The target is S-adenosylmethionine decarboxylase related protein from Acidaminococcus, shown here as a sequence that may be one domain of the full protein.

Target sequence: MIGKGTQAALDMYRCAEDVVFDKEKIRDILEEAADRFSLKELALYATENDEGDDFCFVMLCTNGHLFLHVFPTYGYVEADIFTLESGANPEQVAVFLRQEFGPDQSKLTTLKRGDYGSIKDMKPQRKKMVKTMRRAKNAGAKLKKFMTWKNTKE

Starting minibinder, the first template: MDEEERRIRAAIRELERTDFDSPEEMAKAALDLYPKIKRALRRSNDDPERRWRLIQLLPELASVVTDLILEAAARAR

Computed backbone of the complex, before any changes:
Amino acid sequence: MIGKGTQAALDMYRCAEDVVFDKEKIRDILEEAADRFSLKELALYATENDEGDDFCFVMLCTNGHLFLHVFPTYGYVEADIFTLESGANPEQVAVFLRQEFGPDQSKLTTLKRGDYGSIKDMKPQRKKMVKTMRRAKNAGAKLKKFMTWKNTKE
Amino acid sequence: MDEEERRIRAAIRELERTDFDSPEEMAKAALDLYPKIKRALRRSNDDPERRWRLIQLLPELASVVTDLILEAAARAR
């Protein structure tokens, strides 16, 4: 049973400088994501840069949310994408974000929130970031454009 | 213990119990917590167990935000 929706964690490394240093461009990217993927926006807020060079965006929607934590000097972006069952596919949103941010490498992990269980049912499958033949898969899997989370019990 | 970690956890629980008047207030509250977790993580590079505990707060906060959105959507109907 699929339940309430899907959550995806997207890590992007060495993103394009002209994007990660430009909060207005990032805002435009998030607004386009909402329009393109029918996310019904309620609010979009960004942290003010008051303690360093990193900042966050939160877009709240009636059918999901997007959270970004951006570290411009490292070109690193952490994204948390959640969509309700009737909303956009978070993997499609992640593909769009990858295209706009232009990272050299990214990782995508998906979690289905089907039974509305405890936090433990949502914990990432962390085995030092489960390794597969990601390089060979990425070379042959550029057509797929996604990192697939391997179901590994640790 | 880490008083900072306890304070962050308490704030997440308080967020979960809050009856927000608007999605704007909810977004502002969530934005207050995410940077605090990230700053604590940056100060934990030499303490792997603390770093792991703090990393787990990100999906926990995301779950709370999701639940609040769903609750608000239900009440709007």

All structures and outcomes described here are computed by prediction models, and none has been tested by experiment.

The first mutant combines E24->R with S63->D. In the template, binder E24 on helix 2 only grazes target A43 and Y45, and binder S63 on helix 3 sits at the edge of target R113. Predicted affinity is essentially unchanged, so the template stays. R24 now packs against Y45, and D63 forms a salt bridge with R113, as opposite charges readily do. The binder also shifts, bringing W52 against target M122 and P124, and P59 against R113. These added contacts bring no net predicted gain, and the contacts do not explain why.

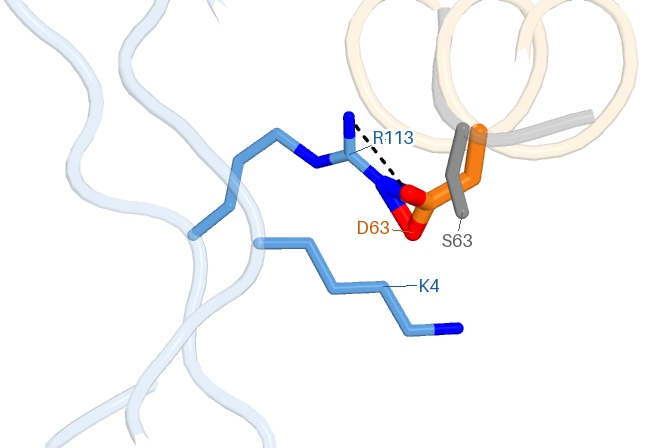
S63->D beside target residues K4 and R113, with the old side chain in gray, the new one in orange and the target's residues in blue. Dashes in these pictures mark polar contacts in a single prediction; the text goes by what most predictions agree on, which may be fewer bonds.

R39->M and R42->K come next, both on helix 2. R39 has no lasting target contact in the template, while R42 lightly touches target H69 and F71. The calculation places this mutant level with the template, which is retained. The model does not settle on a reliable placement for the mutant, so its contacts cannot be read. R42->K at least keeps the positive charge, whereas R39->M gives one up.

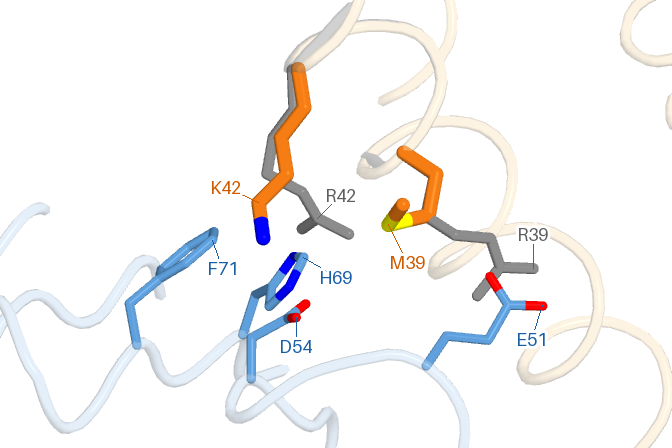
R42->K and R39->M, laid onto the earlier design's pose, near target residues E51, D54, H69 and F71.

The following mutant pairs R39->N with D67->Y. R39 is again without a steady partner, but D67, on helix 3, forms a salt bridge with target R113. The prediction separates mutant and template by next to nothing, and neither replacement is kept. Tyrosine cannot supply the negative charge of D67, so that salt bridge cannot persist in its original form. What takes its place is unknown, because the mutant's pose is uncertain.

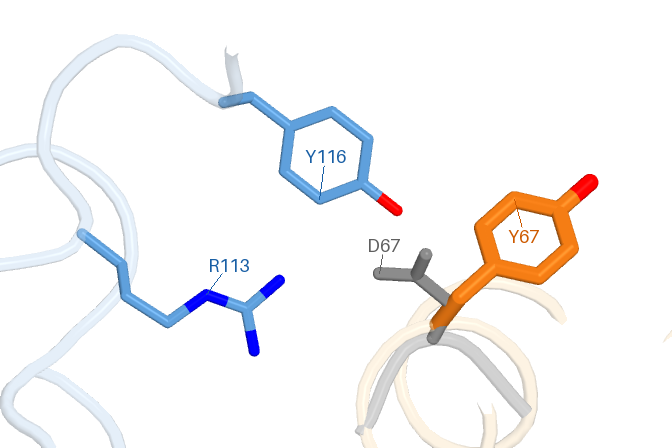
D67->Y, laid onto the earlier design's pose, near target residues R113 and Y116.

R42->E and D67->N are then tried together. The first reverses the charge of a helix 2 residue that brushes target H69 and F71; the second neutralizes the helix 3 partner of target R113. The mutant is neither favored nor disfavored by the calculation, and the template stands. E42 lies close to target D50, an unfavorable pairing of like charges, and N67 has no steady contact. The binder takes up a different pose, however, so the level result cannot be assigned to either position.

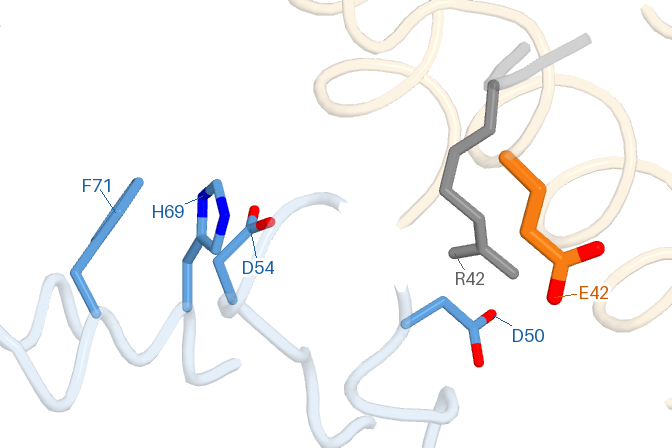
R42->E near target residues D50, D54, H69 and F71.

A27->V and Q56->M change one buried position and one idle one. Binder A27, on helix 2, packs against target Y45 and L60, whereas Q56, on helix 3, has no steady target contact. The mutant is a poorer predicted binder, and the template is kept. Valine's extra bulk may fit badly between Y45 and L60, but no trustworthy pose is available to show it, and the effect of Q56->M is not isolated.

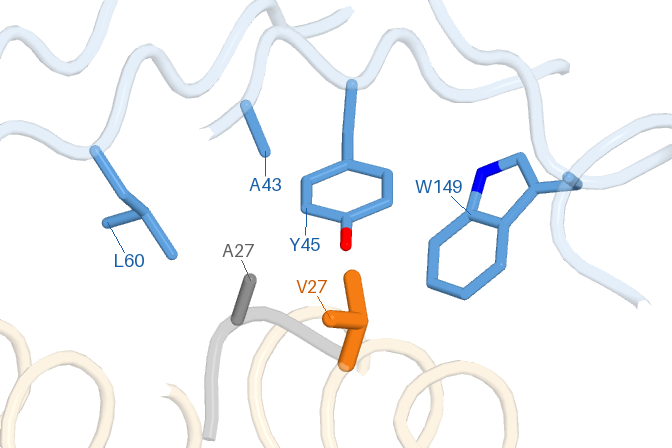
A27->V near target residues A43, Y45, L60 and W149.

The next mutant carries P35->N and Q56->W. P35, on helix 2, packs against target T47, while Q56 again starts without a steady contact. Predicted affinity stays about level, so the template does not change. N35 still packs against T47, and W56 reaches only the fringe of target T148. A shift in the pose also lets binder T66 hydrogen-bond to target H65. The large new aromatic ring finds little surface to cover, which may be why it adds nothing evident.

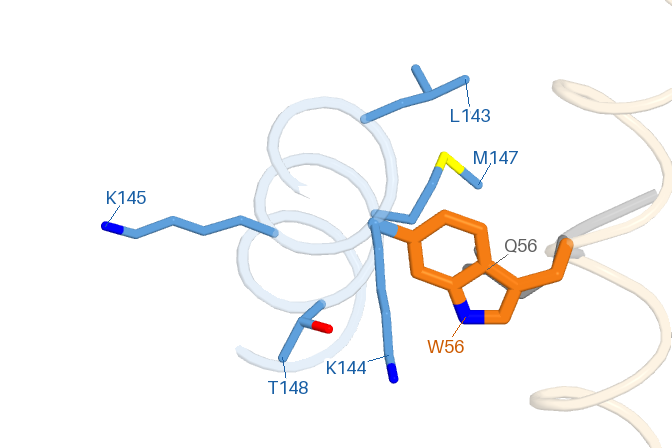
Q56->W near target residues L143, K144, K145, M147 and T148.

L31->A is combined with P35->G, shortening two side chains on helix 2. L31 packs against target Y45, T47, C56 and V58; P35 packs against T47. The modelled interface improves by a large margin, and both replacements are carried forward. A31 keeps its packing on Y45 and V58, while G35 only skims C56. As the binder shifts, T66 gains a hydrogen bond to H65 and I69 packs against L60. The smaller side chains may allow a better overall fit, though the two contributions cannot be separated.

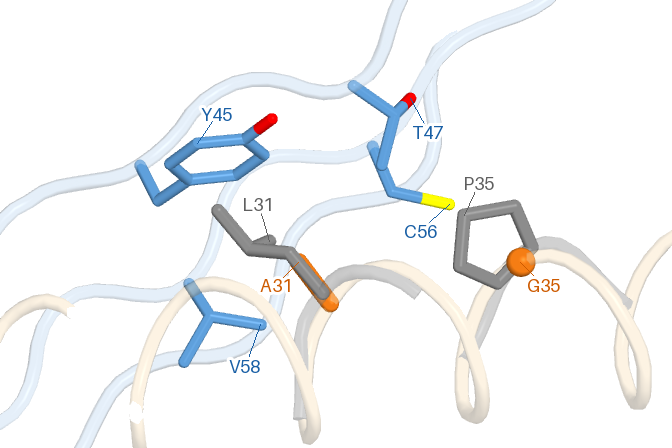
L31->A and P35->G near target residues Y45, T47, C56 and V58.

On this new template, D32->E is joined by G35->F. D32 makes slight contact with target Y45 and T47, and G35 with C56. The mutant comes out ahead in the prediction and becomes the template. E32 touches the same two residues as lightly as D32 did, with its charge unchanged. F35 gains much more, packing against T47, D54, F55 and C56. The likely reason is the broad nonpolar surface of phenylalanine, although D32->E was not tested alone.

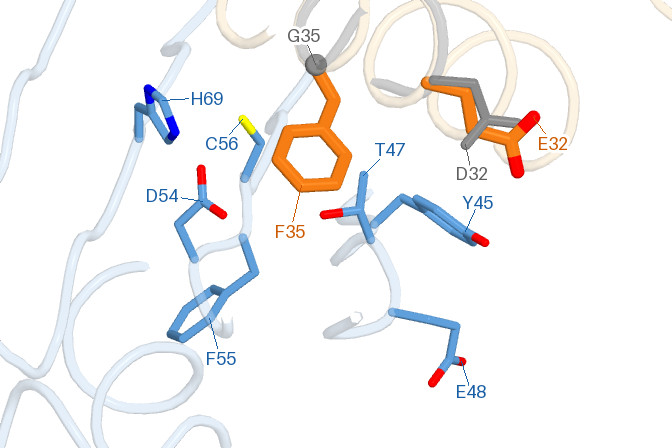
G35->F and D32->E near target residues Y45, T47, E48, D54, F55, C56 and H69.

P59->L and A62->S move the changes to helix 3. In the template, P59 has no steady target contact and A62 merely grazes target H65. The calculation favors this mutant, and both replacements are retained. L59 packs against R113 and hydrogen-bonds to it through its own backbone; S62 hydrogen-bonds to Q7, H65 and R113. Elsewhere, F35 reaches H69 and K38 forms a salt bridge with D80, while L61 loses F67, V65 loses its packing on H65, and T66 loses its hydrogen bond there. A small hydroxyl seems to suit this polar patch, but L59 may contribute as much.

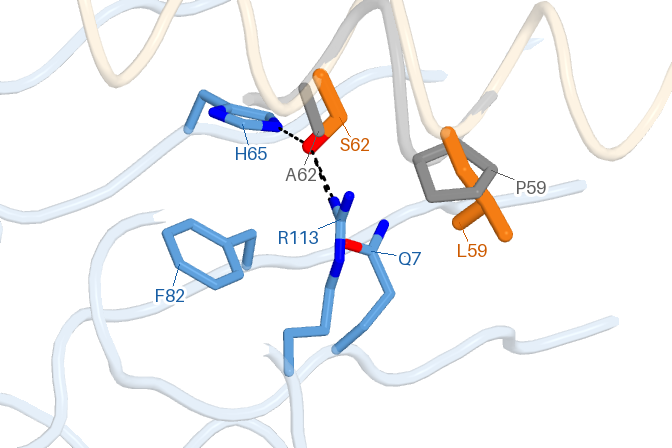
A62->S and P59->L near target residues Q7, H65, F82 and R113.

P23->F, on helix 2, is paired with L58->I, on helix 3. P23 packs against target L42, and L58 lies at the margin of D80. The result is a better predicted binder, which becomes the new template. F23 still packs against L42, and I58 still just reaches D80. Y34 now packs against D80, L61 against F67, and I69 against L60. The larger nonpolar surface of F23 may strengthen the L42 contact, but the pairing leaves the share of each replacement open.

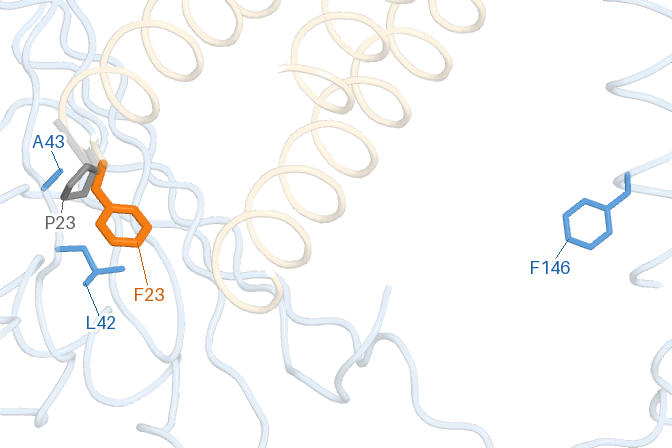
P23->F near target residues L42, A43 and F146.

K28->E reverses a charge on helix 2, while S62->R puts a long, charged side chain on helix 3. K28 packs against target Y45, and S62 hydrogen-bonds to Q7 and H65. The mutant falls behind in the prediction, and the template remains. E28 still packs against Y45. R62 packs against H65, F67 and D80 and forms a salt bridge with D80, and its backbone hydrogen-bonds to H65. Meanwhile Y34 loses D80, F35 loses H69, and K38 loses its packing on E78. Arginine's size may disturb these neighbors, offsetting its well-matched charge.

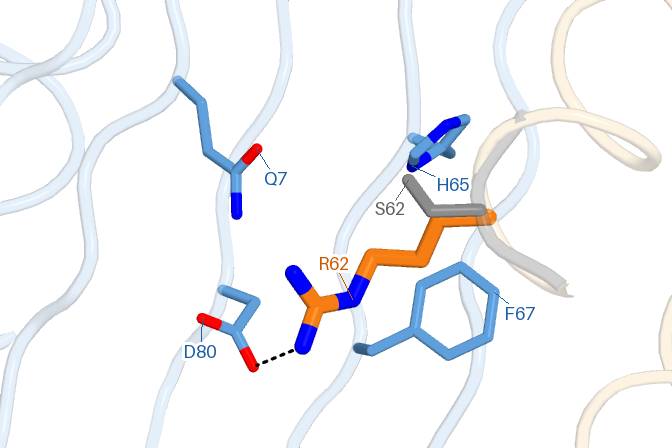
S62->R near target residues Q7, H65, F67 and D80.

K38->T and I69->V both trim the template. K38, on helix 2, packs against target H69 and E78 and forms salt bridges with E78 and D80; I69, on helix 3, packs against L42, L60 and T62. Predicted affinity hardly moves, so the replacements are not kept. T38 retains packing on H69 and E78 and hydrogen-bonds to H69, but V69 only skims its surroundings. New packing by Y34 on H69, I58 on D80 and V65 on H65 may compensate for what is lost.

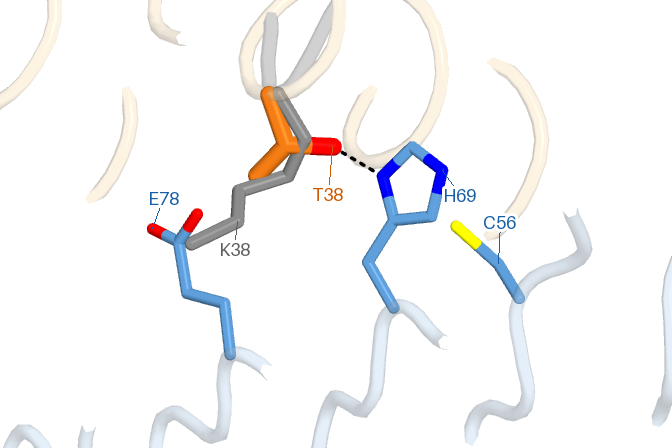
K38->T near target residues C56, H69 and E78.

A30->V and D67->A follow. A30, on helix 2, only brushes target V58. D67, on helix 3, now packs against M1 and I2 and hydrogen-bonds to the backbone of I2, having left its original partner R113. The prediction again finds no real difference, and the template is unchanged. V30 packs against V58 and F67, and V65 gains H65, whereas A67 has no steady contact. Added nonpolar packing may balance the lost polar contact, but the two effects are not resolved.

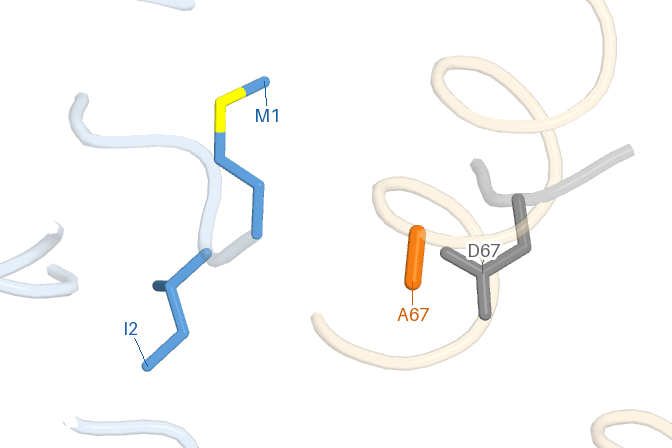
D67->A near target residues M1 and I2.

E32->D is tested with L61->Y. E32, on helix 2, touches target Y45 and T47 lightly, and L61, on helix 3, packs against F67. The modelled interface deteriorates sharply, and the template is retained. D32 preserves the light contacts, and Y61 still packs against F67. Y34 gains V58 and T66 gains a hydrogen bond to H65, but L59 no longer packs against R113, nor I69 against L42. The bulkier, more polar tyrosine may unsettle the helix 3 packing, although the paired edit prevents a firm assignment.

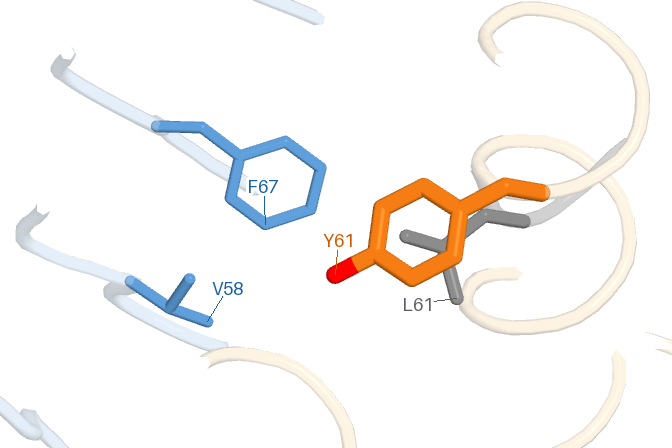
L61->Y near target residues V58 and F67.

Y34->E and S62->H alter helix 2 and helix 3 together. Y34 packs against target C56, F67, L68 and D80 and hydrogen-bonds to D80; S62 hydrogen-bonds to Q7 and H65. The mutant is strongly disfavored by the calculation and is not adopted. E34 keeps F67 but places a negative charge near negatively charged D80, a plausible source of the penalty. H62 packs against F67 and D80, with only a backbone hydrogen bond to H65. F35, K38 and L59 also lose contacts, so S62->H may share the blame.

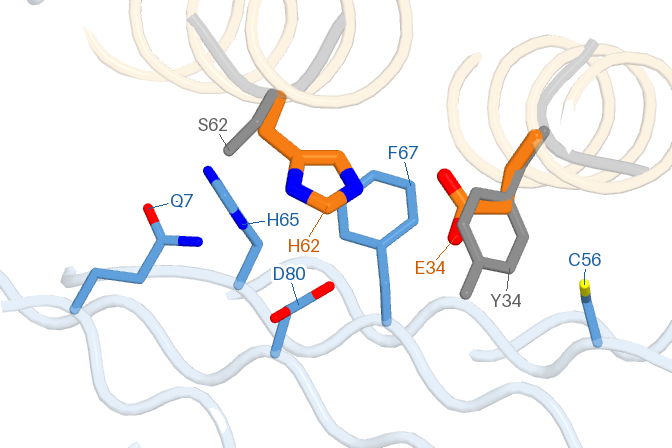
Y34->E and S62->H near target residues Q7, C56, H65, F67 and D80.

E24->I and L59->I both introduce isoleucine. E24, on helix 2, barely meets target A43, while L59, on helix 3, packs against Q7 and R113 and makes a backbone hydrogen bond to R113. This is a poorer predicted binder than the template, which stays in place. I24 gains packing on A43 and Y45, but I59 has no steady contact. Losing the L59 contacts is a reasonable explanation: although isoleucine is similarly nonpolar, its branched shape does not substitute for leucine in this pose.

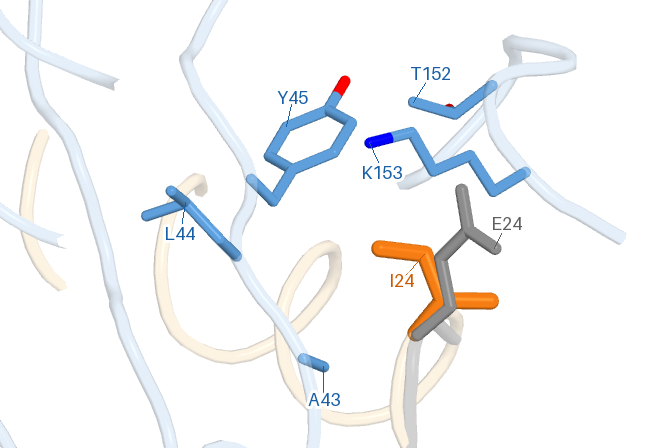
E24->I near target residues A43, L44, Y45, T152 and K153.

F35->L reduces an aromatic residue on helix 2, and S62->D adds a negative charge on helix 3. F35 packs against target T47, D54, F55, C56 and H69; S62 hydrogen-bonds to Q7 and H65. Predicted affinity is lower, and neither replacement is kept. L35 loses D54 and H69. D62 keeps H65 and gains a salt bridge with R113, yet L59 loses Q7 and its backbone hydrogen bond to R113. The new charge pair thus comes with losses nearby, and the smaller side chain at 35 may add to them.

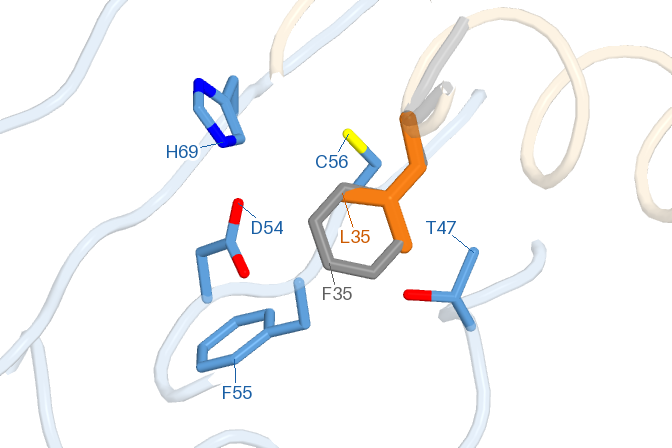
F35->L near target residues T47, D54, F55, C56 and H69.

F35->A and R42->V make two helix 2 side chains smaller. F35 has the same five target neighbors as before, and R42 packs against F71. Mutant and template are nearly tied in the prediction, and the template is not replaced. A35 packs only against C56, while V42 still packs against F71. R39 gains packing on D50 and a hydrogen bond to the backbone of D54. These contacts may partly offset the large loss at position 35, whose broad packing is evidently not decisive in this combination.

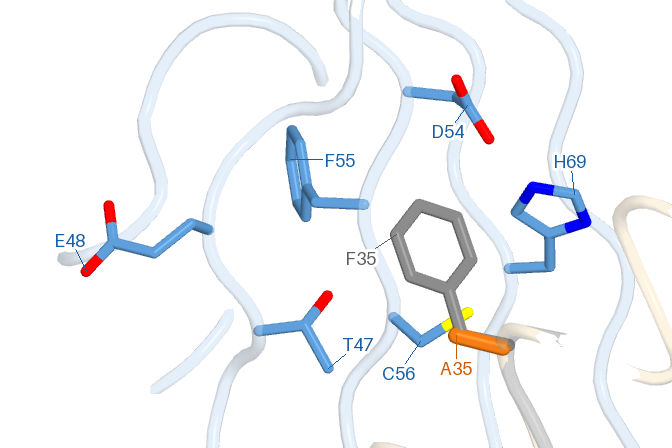
F35->A near target residues T47, E48, D54, F55, C56 and H69.

The best design overall is the mutant that added P23->F and L58->I to the earlier gains. It is a far better predicted binder than the starting design.

Best design: MDEEERRIRAAIRELERTDFDSFEEMAKAAAELYFKIKRALRRSNDDPERRWRLIQLILELSSVVTDLILEAAARAR

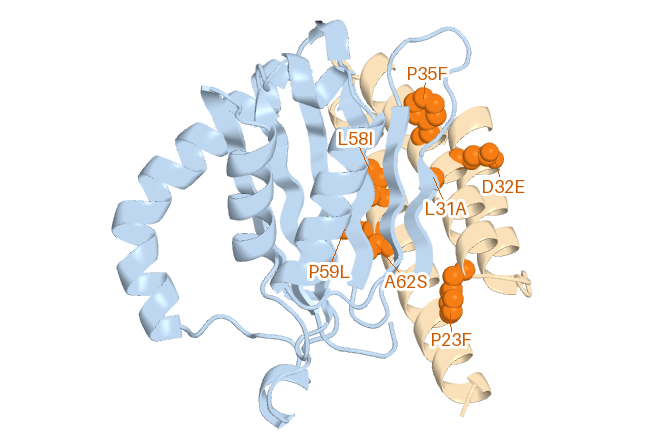
The whole final complex, with the target in pale blue, the binder in pale orange and the side chains that differ from the start as orange spheres.

Taken together, the predictions favor a binder that lays two helices over a mostly nonpolar target surface with charged and polar edges. On helix 2, F23 covers L42, while M26 and the small residues A27 and A31 pack around Y45, V58 and L60. Position 27 appears to have little room for added bulk, though A27->V was tested only with another edit. Y34 suits a site that offers both nonpolar packing and a polar partner in D80; a negative charge there is best avoided. F35 provides broad packing, but the near tie with F35->A means an aromatic residue is not clearly required.

On helix 3, L59 and L61 are best kept as leucine, and S62 as a small, polar residue. Arginine, histidine and aspartate at 62 all appear in mutants with lower predicted affinity, always alongside another edit. I69 adds nonpolar packing against L42, L60 and T62, but valine is tolerated when paired with K38->T.

At the charged edge, K38 matches E78 and D80, and R39 matches D50 and D54, yet changes at 38, 39, 42 and 67 leave the prediction about level in the combinations tried. These positions offer more freedom than the central packing. The broader lesson is to fit side chains to the space available and to avoid placing like charges together, since an added contact or salt bridge does not by itself ensure a better predicted binder.